User: I have a 75-residue minibinder designed against CheD, a probable chemoreceptor glutamine deamidase from Bacillota.

Target, possibly one domain of the protein: MELTVGLGEYIISDKENDIIRTYALASCVGVTAYSPVKKMAGMIHVVLPYPFDNNDRKERPGYFAETGIPLLINTMCIKYGCRKEDLVIQMYGGADSRFHNDVYNVGRRNIDAVKHKLYELGLKIHKDDLHGIESRTLIMEVKTGLVRVYRQPIF

Starting design: QRFRFVLSNLDDDGDVDLSGLSEPERSEFRFIALDASQQAAAMVQAAIEAGSSIRRVSVPDRLFGRRFRATVEAV

A model of the two together, with the target as the first chain:
């Protein structure tokens, strides 16, 4: 089944015929986690680095790196029994601003926040494709954990 | 493939009112609106490549109290 991860959402699947997809990571960051031992795949589409208040933290924890990265990893490990040391982690996106002096570069801030949360969880990143001026669409096979990256210009 | 992009207020399809947002908030809003637009465009393109008759996709979101949709139409 084809499963689509929207803005601030995450999906976990152990059904070998599932495909997990997220479209068009511009300044957003997509993170994938795969357990080859459990044959379980997860993907999250992070939109911003930090929640604005406790309401955002509770209503849409997957929208933010600070809450969404632990949510993905802890759900896979605590709820579904994956071991953290088995997880293959990949991250994609965080395209740069088109504006020369944009100090509010959401892409760079998202990348930094995701890396920081992964580091706090003791996870290393096995593969990445970050920054740049293109959007990225990810397609992940649950059977293999293979992540395909499709790049297109940002309008 | 050419695309037409529209950003609109989710409730009434009018313009999204950004008055009252600070400069950082306006900047972040533009990034998130761009992300929603790019997602809609990628979905329209994927539908075309799959042979679907779909030519228009909308992606809703909310930020800073503004409920909006990014709509992309293949033209």
């Amino acid at each position: 089944m084809e499963l689509t991860v929207g803005l601030g959402e995450y999906i976990i699947s152990d059904k070998e015929n599932d495909i997990i997809r997220t479209y068009a990571l511009a300044s957003c960051v997509g993170v994938t986690a795969y357990s080859p031992v459990k044959k379980m795949a997860g993907m999250i589409h992070v939109v911003l680095p930090y929640p604005f208040d406790n309401n955002d933290r509770k209503e849409r924890p997957g929208y933010f790196a600070e809450t969404g990265i632990p949510l993905l990893i802890n759900t896979m490990c605590i709820k579904y029994g994956c071991r953290k040391e088995d997880l293959v982690i990949q991250m994609y996106g965080g395209a740069d601003s088109r504006f020369h002096n944009d100090v509010y570069n959401v892409g760079r801030r998202n990348i930094d926040a995701v890396k920081h949360k992964l580091y706090e969880l003791g996870l290393k990143i096995h593969k990445d494709d970050l920054h740049g001026i293109e959007s990225r669409t990810l397609i992940m096979e649950v059977k293999t954990g293979l992540v395909r990256v499709y790049r297109q210009p940002i309008f | 493939q050419r695309f037409r992009f529209v950003l609109s207020n989710l409730d009434d399809d009018g313009d999204v009112d950004l008055s009252g947002l600070s400069e950082p908030e306006r900047s972040e809003f533009r990034f998130i609106a761009l992300d929603a637009s790019q997602q809609a465009a990628a979905m329209v393109q994927a539908a075309i490549e799959a042979g679907s008759s779909i030519r228009r996709v909308s992606v809703p979101d909310r930020l800073f109290g503004r409920r909006f949709r990014a709509t992309v139409e293949a033209v």

How does the design sit on the target?

Reply: Its first helix supplies most contacts, running from target Y104 past S27 to Y23. Binder F3 and F5, on the first strand, meet target F155, while binder residues 61 to 64 lie against target F52, E59, R60 and Y63. These structures are model-generated, and all binding effects are predicted from them rather than measured.

User: Call the best design so far the template, and make each round's mutations on it. Binder D35 hydrogen-bonds to the side chain and backbone of target S27 and touches C28. How would D35Y change the interaction?

Reply: It would weaken it greatly, the prediction says. No reliable pose emerges. A bulky ring probably cannot replace a small carboxylate that accepts hydrogen bonds so close to the target's backbone.

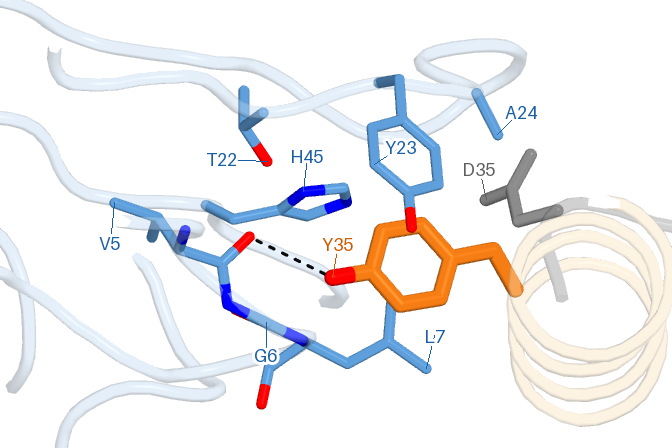
D35Y, with the old side chain gray, the new one orange, and target residues including L7, A24 and H45 blue. Each close-up shows one of several predicted models, with close polar atoms joined by dashes; some don't hold up in repeat predictions, and the text doesn't count them.

User: Binder A36 grazes target L7, and binder Q38 rests against target I154 and F155. Is A36Y/Q38L worth pursuing for binding?

Reply: No, it is predicted to bind far worse, and its placement is uncertain. Crowding by tyrosine or loss of the glutamine amide could be responsible.

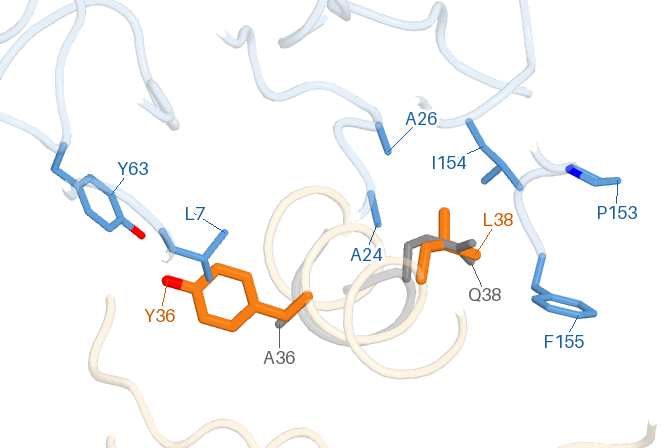
A36Y/Q38L laid onto the template's pose, with target L7, I154 and F155.

User: Binder A46 touches target Y23. Would A46Y be a stronger or a weaker candidate?

Reply: Much weaker, it seems from the modelling. There is no dependable complex to inspect, but a rigid ring may not fit beside target Y23.

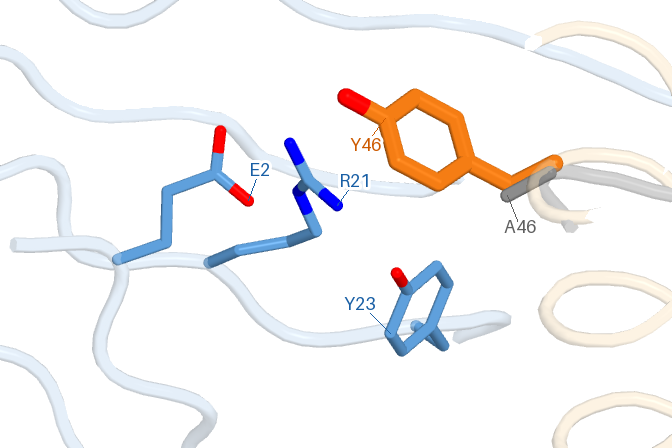
A46Y overlaid on the template's pose, with target E2, R21 and Y23.

User: At that same contact with target Y23, can you tell me how binding shifts, if at all, with A46R?

Reply: Predicted binding doesn't appreciably shift, so the template stays. Arginine keeps the contact but approaches the like charge of target R21. Its flexibility may let it fit where tyrosine cannot.

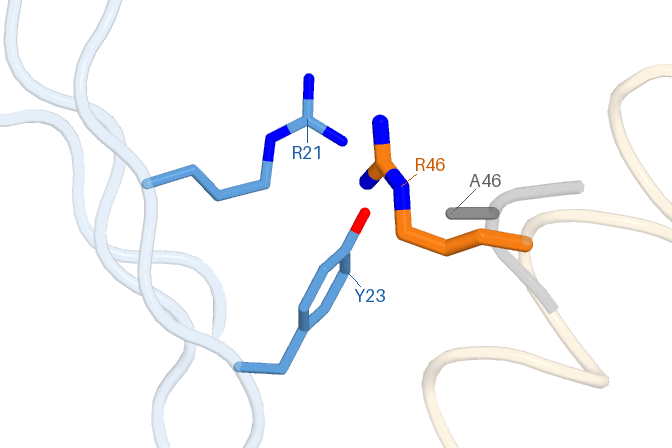
A46R beside target R21 and Y23.

User: Binder E28 forms a salt bridge with target R109. Is E28R a gain-of-affinity mutation?

Reply: No, it reduces predicted affinity. Two positive charges now sit together where the bridge was, and their repulsion is the likely cost. Binder Q39 also loses touch with target Y23.

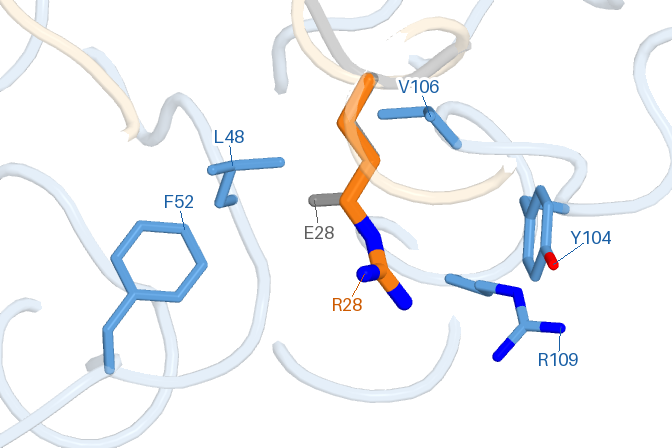
E28R among target L48, F52, Y104 and R109.

User: Binder E23 just brushes target Y104, and binder Q38 meets target I154 and F155. How would E23L/Q38G change the interaction?

Reply: It would be expected to weaken it sharply, leaving no convincing pose. Glycine removes a packing side chain and tends to destabilize helices, though E23L may contribute too.

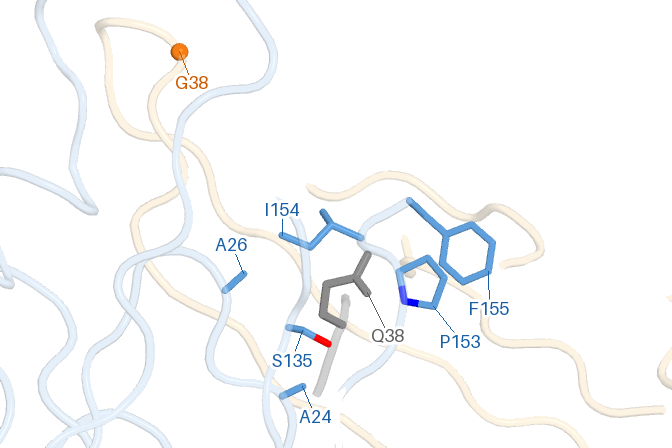
Q38G placed on the template's pose, with target P153, I154 and F155.

User: Binder F5 leans on target F155. Is F5Y worth pursuing?

Reply: No, computed binding is far worse, with no settled placement. Tyrosine adds only a hydroxyl, which may be poorly tolerated in a nonpolar spot, either at the interface or within the binder's fold.

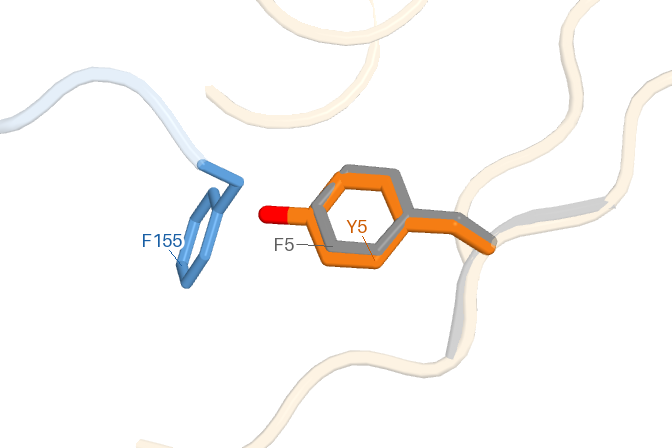
F5Y superimposed on the template's pose, beside target F155.

User: Binder L63 lies against target F52. Would L63E be a stronger or a weaker candidate?

Reply: Far weaker, by the prediction. Its contacts cannot be trusted, but putting a carboxylate against an aromatic ring plausibly trades hydrophobic packing for a poorly solvated charge.

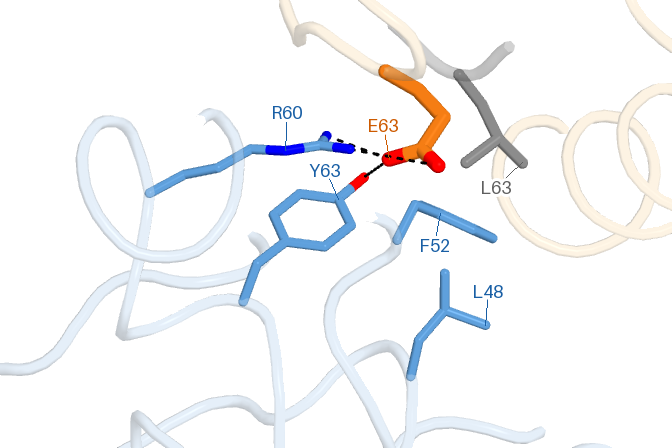
L63E with target L48, F52, R60 and Y63.

User: Binder D61 makes a salt bridge to target R60, hydrogen-bonds to target Y63, and touches that ring and target L7. How does binding shift, if at all, with D61N?

Reply: It shifts downward in the prediction, and the pose becomes uncertain. Asparagine is nearly the same shape but neutral, which suggests that the charge pairing matters.

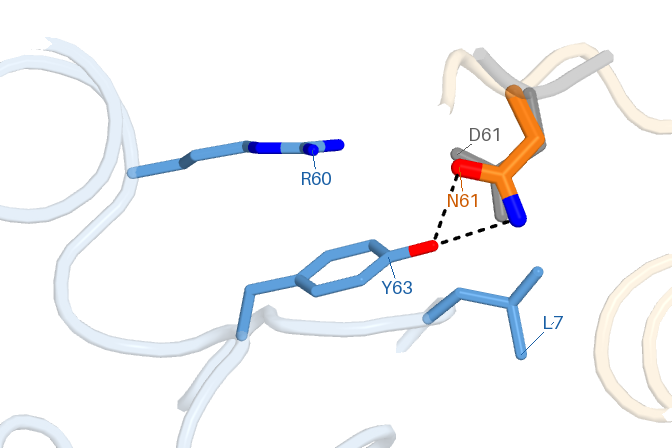
D61N with target L7, R60 and Y63.

User: Binder A36 has only that glancing contact with target L7. Is A36I a gain-of-affinity mutation?

Reply: No, it greatly reduces predicted affinity, and no reliable complex forms. There may be room for only a small side chain here, which would also fit the A36Y/Q38L result.

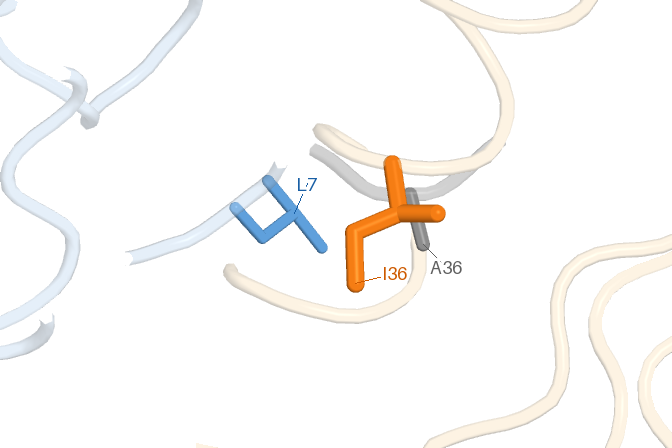
A36I laid onto the template's pose, beside target L7.

User: Binder I32 nestles against target V47 and L48. How would I32W change the interaction?

Reply: It would weaken it severely, according to the modelling. No clear pose results, perhaps because the indole is too large for this hydrophobic patch.

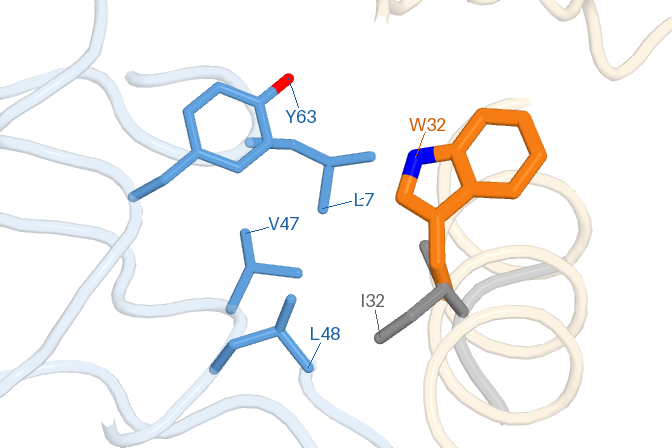
I32W with target L7, V47, L48 and Y63.

User: Binder P24 touches target Y104, and binder Q38 sits on target I154 and F155. Is P24L/Q38M worth pursuing?

Reply: No, it is expected to bind far worse, with its placement unresolved. Every round replacing Q38 so far fares badly, hinting that glutamine matters, but each includes a second mutation.

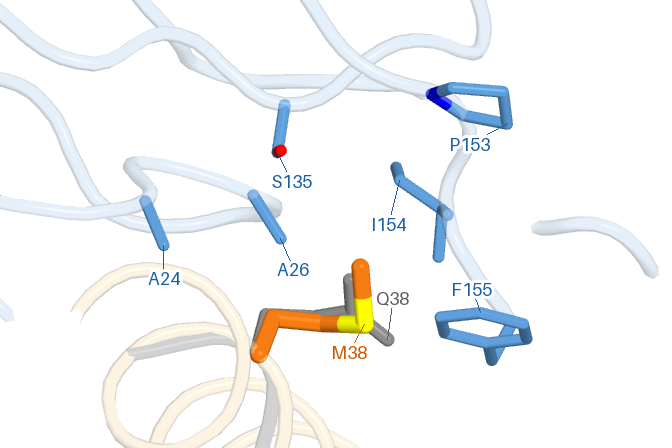
Q38M overlaid on the template's pose, with target P153, I154 and F155.

User: Return to binder E28 and its salt bridge with target R109. Would E28I be a stronger or a weaker candidate?

Reply: Much stronger, the prediction suggests, and it becomes the template. Isoleucine gives up the bridge and packs against target L48, F52 and Y104. Binder R62 gains a salt bridge to target D56, while binder Q39 leaves target Y23. These largely hydrophobic surroundings seem to suit a nonpolar side chain better than either glutamate or arginine.

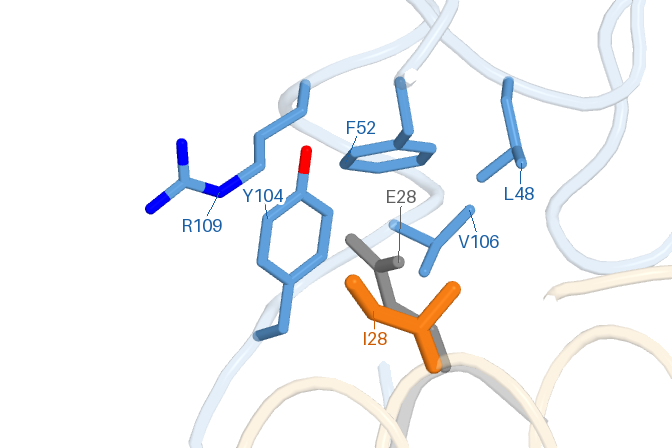
E28I among target L48, F52, Y104 and R109.

User: In this template, binder A41 contacts target F155. Can you tell me how binding shifts, if at all, with A41L?

Reply: Computed binding holds about level, so alanine stays. Leucine also touches target F155, but binder F3 no longer does, so one contact may simply displace another.

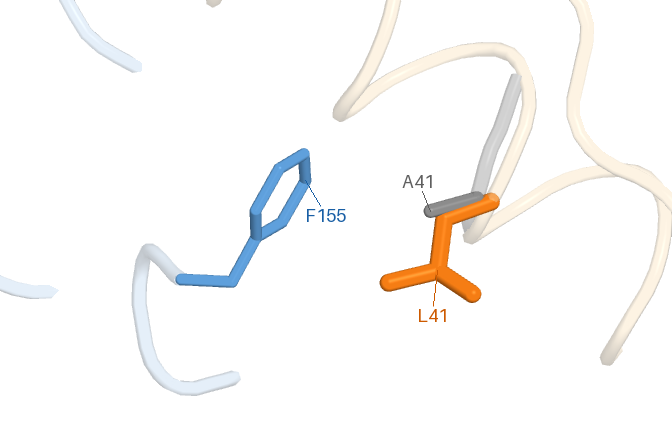
A41L beside target F155.

User: Binder P24 now only skims target V103, and binder I32 still meets target V47 and L48. Is P24E/I32V a gain-of-affinity pair?

Reply: Yes, predicted affinity improves, and both mutations join the template. Binder E24 lies against target Y104, and V32 keeps the isoleucine's partners, although binder D61 loses contact with target L7. Glutamate's reach could help, as could a smaller side chain where tryptophan seems too big. Neither can be credited alone.

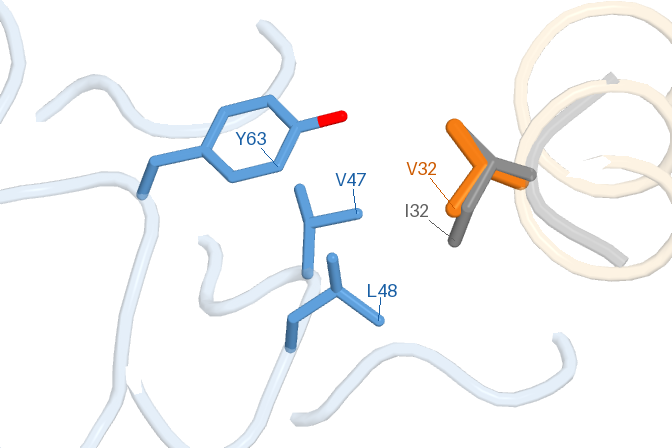
I32V with target V47, L48 and Y63.

User: Binder E24 touches target Y104, while binder D61 pairs with target R60 and hydrogen-bonds to Y63. How would E24Q/D61S change the interaction?

Reply: It would weaken it, as modelled. Glutamine still touches target Y104 and serine still hydrogen-bonds to target Y63, but the salt bridge and the packing against Y63 are gone. Given D61N, the lost bridge is the likelier cause, though E24Q may play a part.

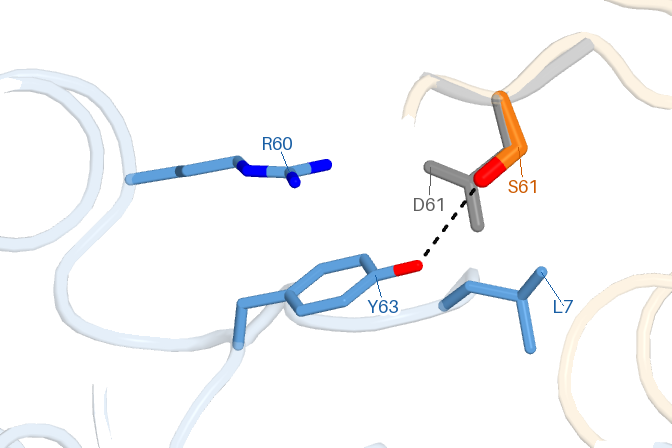
D61S with target L7, R60 and Y63.

User: Binder D35 hydrogen-bonds to target S27 and sits against C28. Is D35E worth pursuing?

Reply: Not for binding, which is predicted to be about unchanged, so aspartate stays. Glutamate hydrogen-bonds to the backbone of target A26, S27 and C28 and to the S27 side chain, and binder L34 picks up target F99. Unlike tyrosine, it preserves the carboxylate, which is probably what counts.

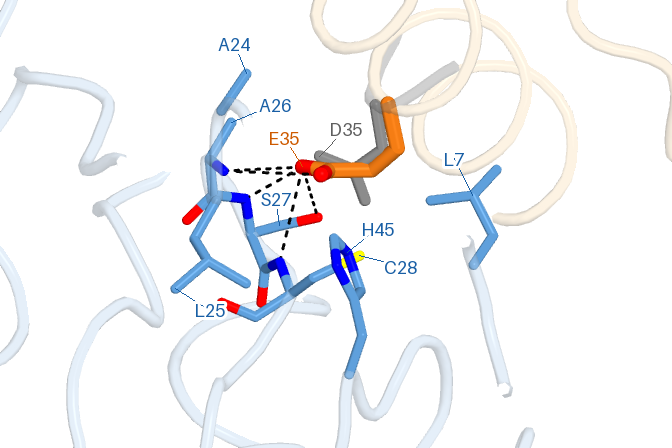
D35E with target A26, S27, C28 and H45.

User: Binder F31 rests on target S97, D102 and V106. Would F31A be a stronger or a weaker candidate?

Reply: Stronger, it seems from the prediction, and it becomes the template. Alanine keeps only target V106, but binder E23, I28 and R30 gain contacts with target V103, V106 and F99, respectively. Removing the ring may let this stretch of the target settle closer to the helix.

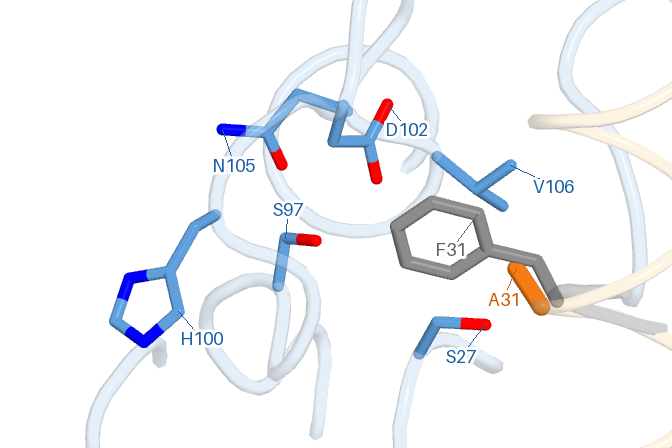
F31A among target S97, H100, D102 and V106.

User: Binder E23 now touches target V103, and binder A31 touches target V106. How does binding shift, if at all, with E23P/A31S?

Reply: It shows no real shift in the prediction, and the template stands. Proline scarcely reaches target V103, while serine keeps target V106. The first contact may be dispensable, and serine may be small enough to stand in for alanine.

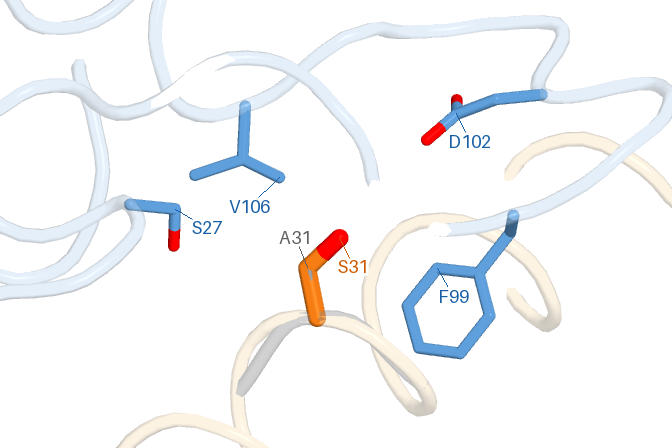
A31S with target S27, F99, D102 and V106.

User: Which design comes out best overall?

Reply: The one carrying P24E/E28I/F31A/I32V. It is predicted to bind far better than the start, with a confidently modelled interface.

Its sequence: QRFRFVLSNLDDDGDVDLSGLSEEERSIFRAVALDASQQAAAMVQAAIEAGSSIRRVSVPDRLFGRRFRATVEAV

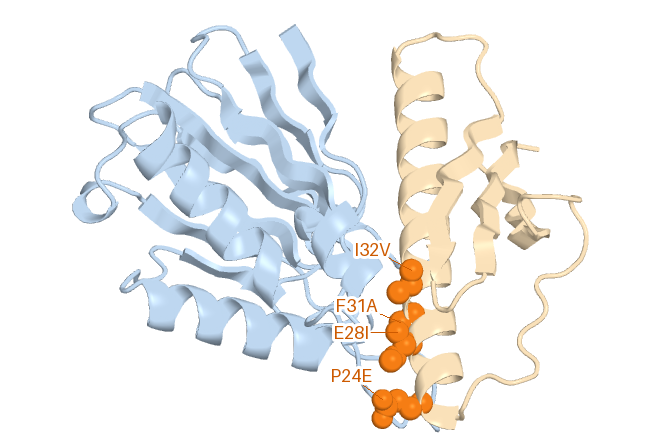
The whole final complex, with the target pale blue, the binder pale orange and the side chains that differ from the start as orange spheres.

User: What does this target want from a binder?

Reply: The predictions favor two acidic anchors. One is aspartate or glutamate at binder position 35, hydrogen-bonding to the backbone of target A26 through C28. The other is binder D61, pairing with target R60 and hydrogen-bonding to Y63. Beside it, binder R62 bridges to target D56 and E59, though no round tests it.

Along the helix, they favor an aliphatic side chain at binder position 28 against target L48, F52 and Y104, a modest branched one at 32 against target V47 and L48, and small ones at 31 and 36. They also support keeping binder F5 and L63. Binder Q38, against target I154 and F155, and E24, against target Y104, look useful, but that evidence comes only from paired mutations.

They argue against large aromatic rings at binder positions 31, 32, 35 and 46, added bulk at 36, a hydroxyl on the ring at 5, either charge at 28, an acid at 63, and removing the charge at 61.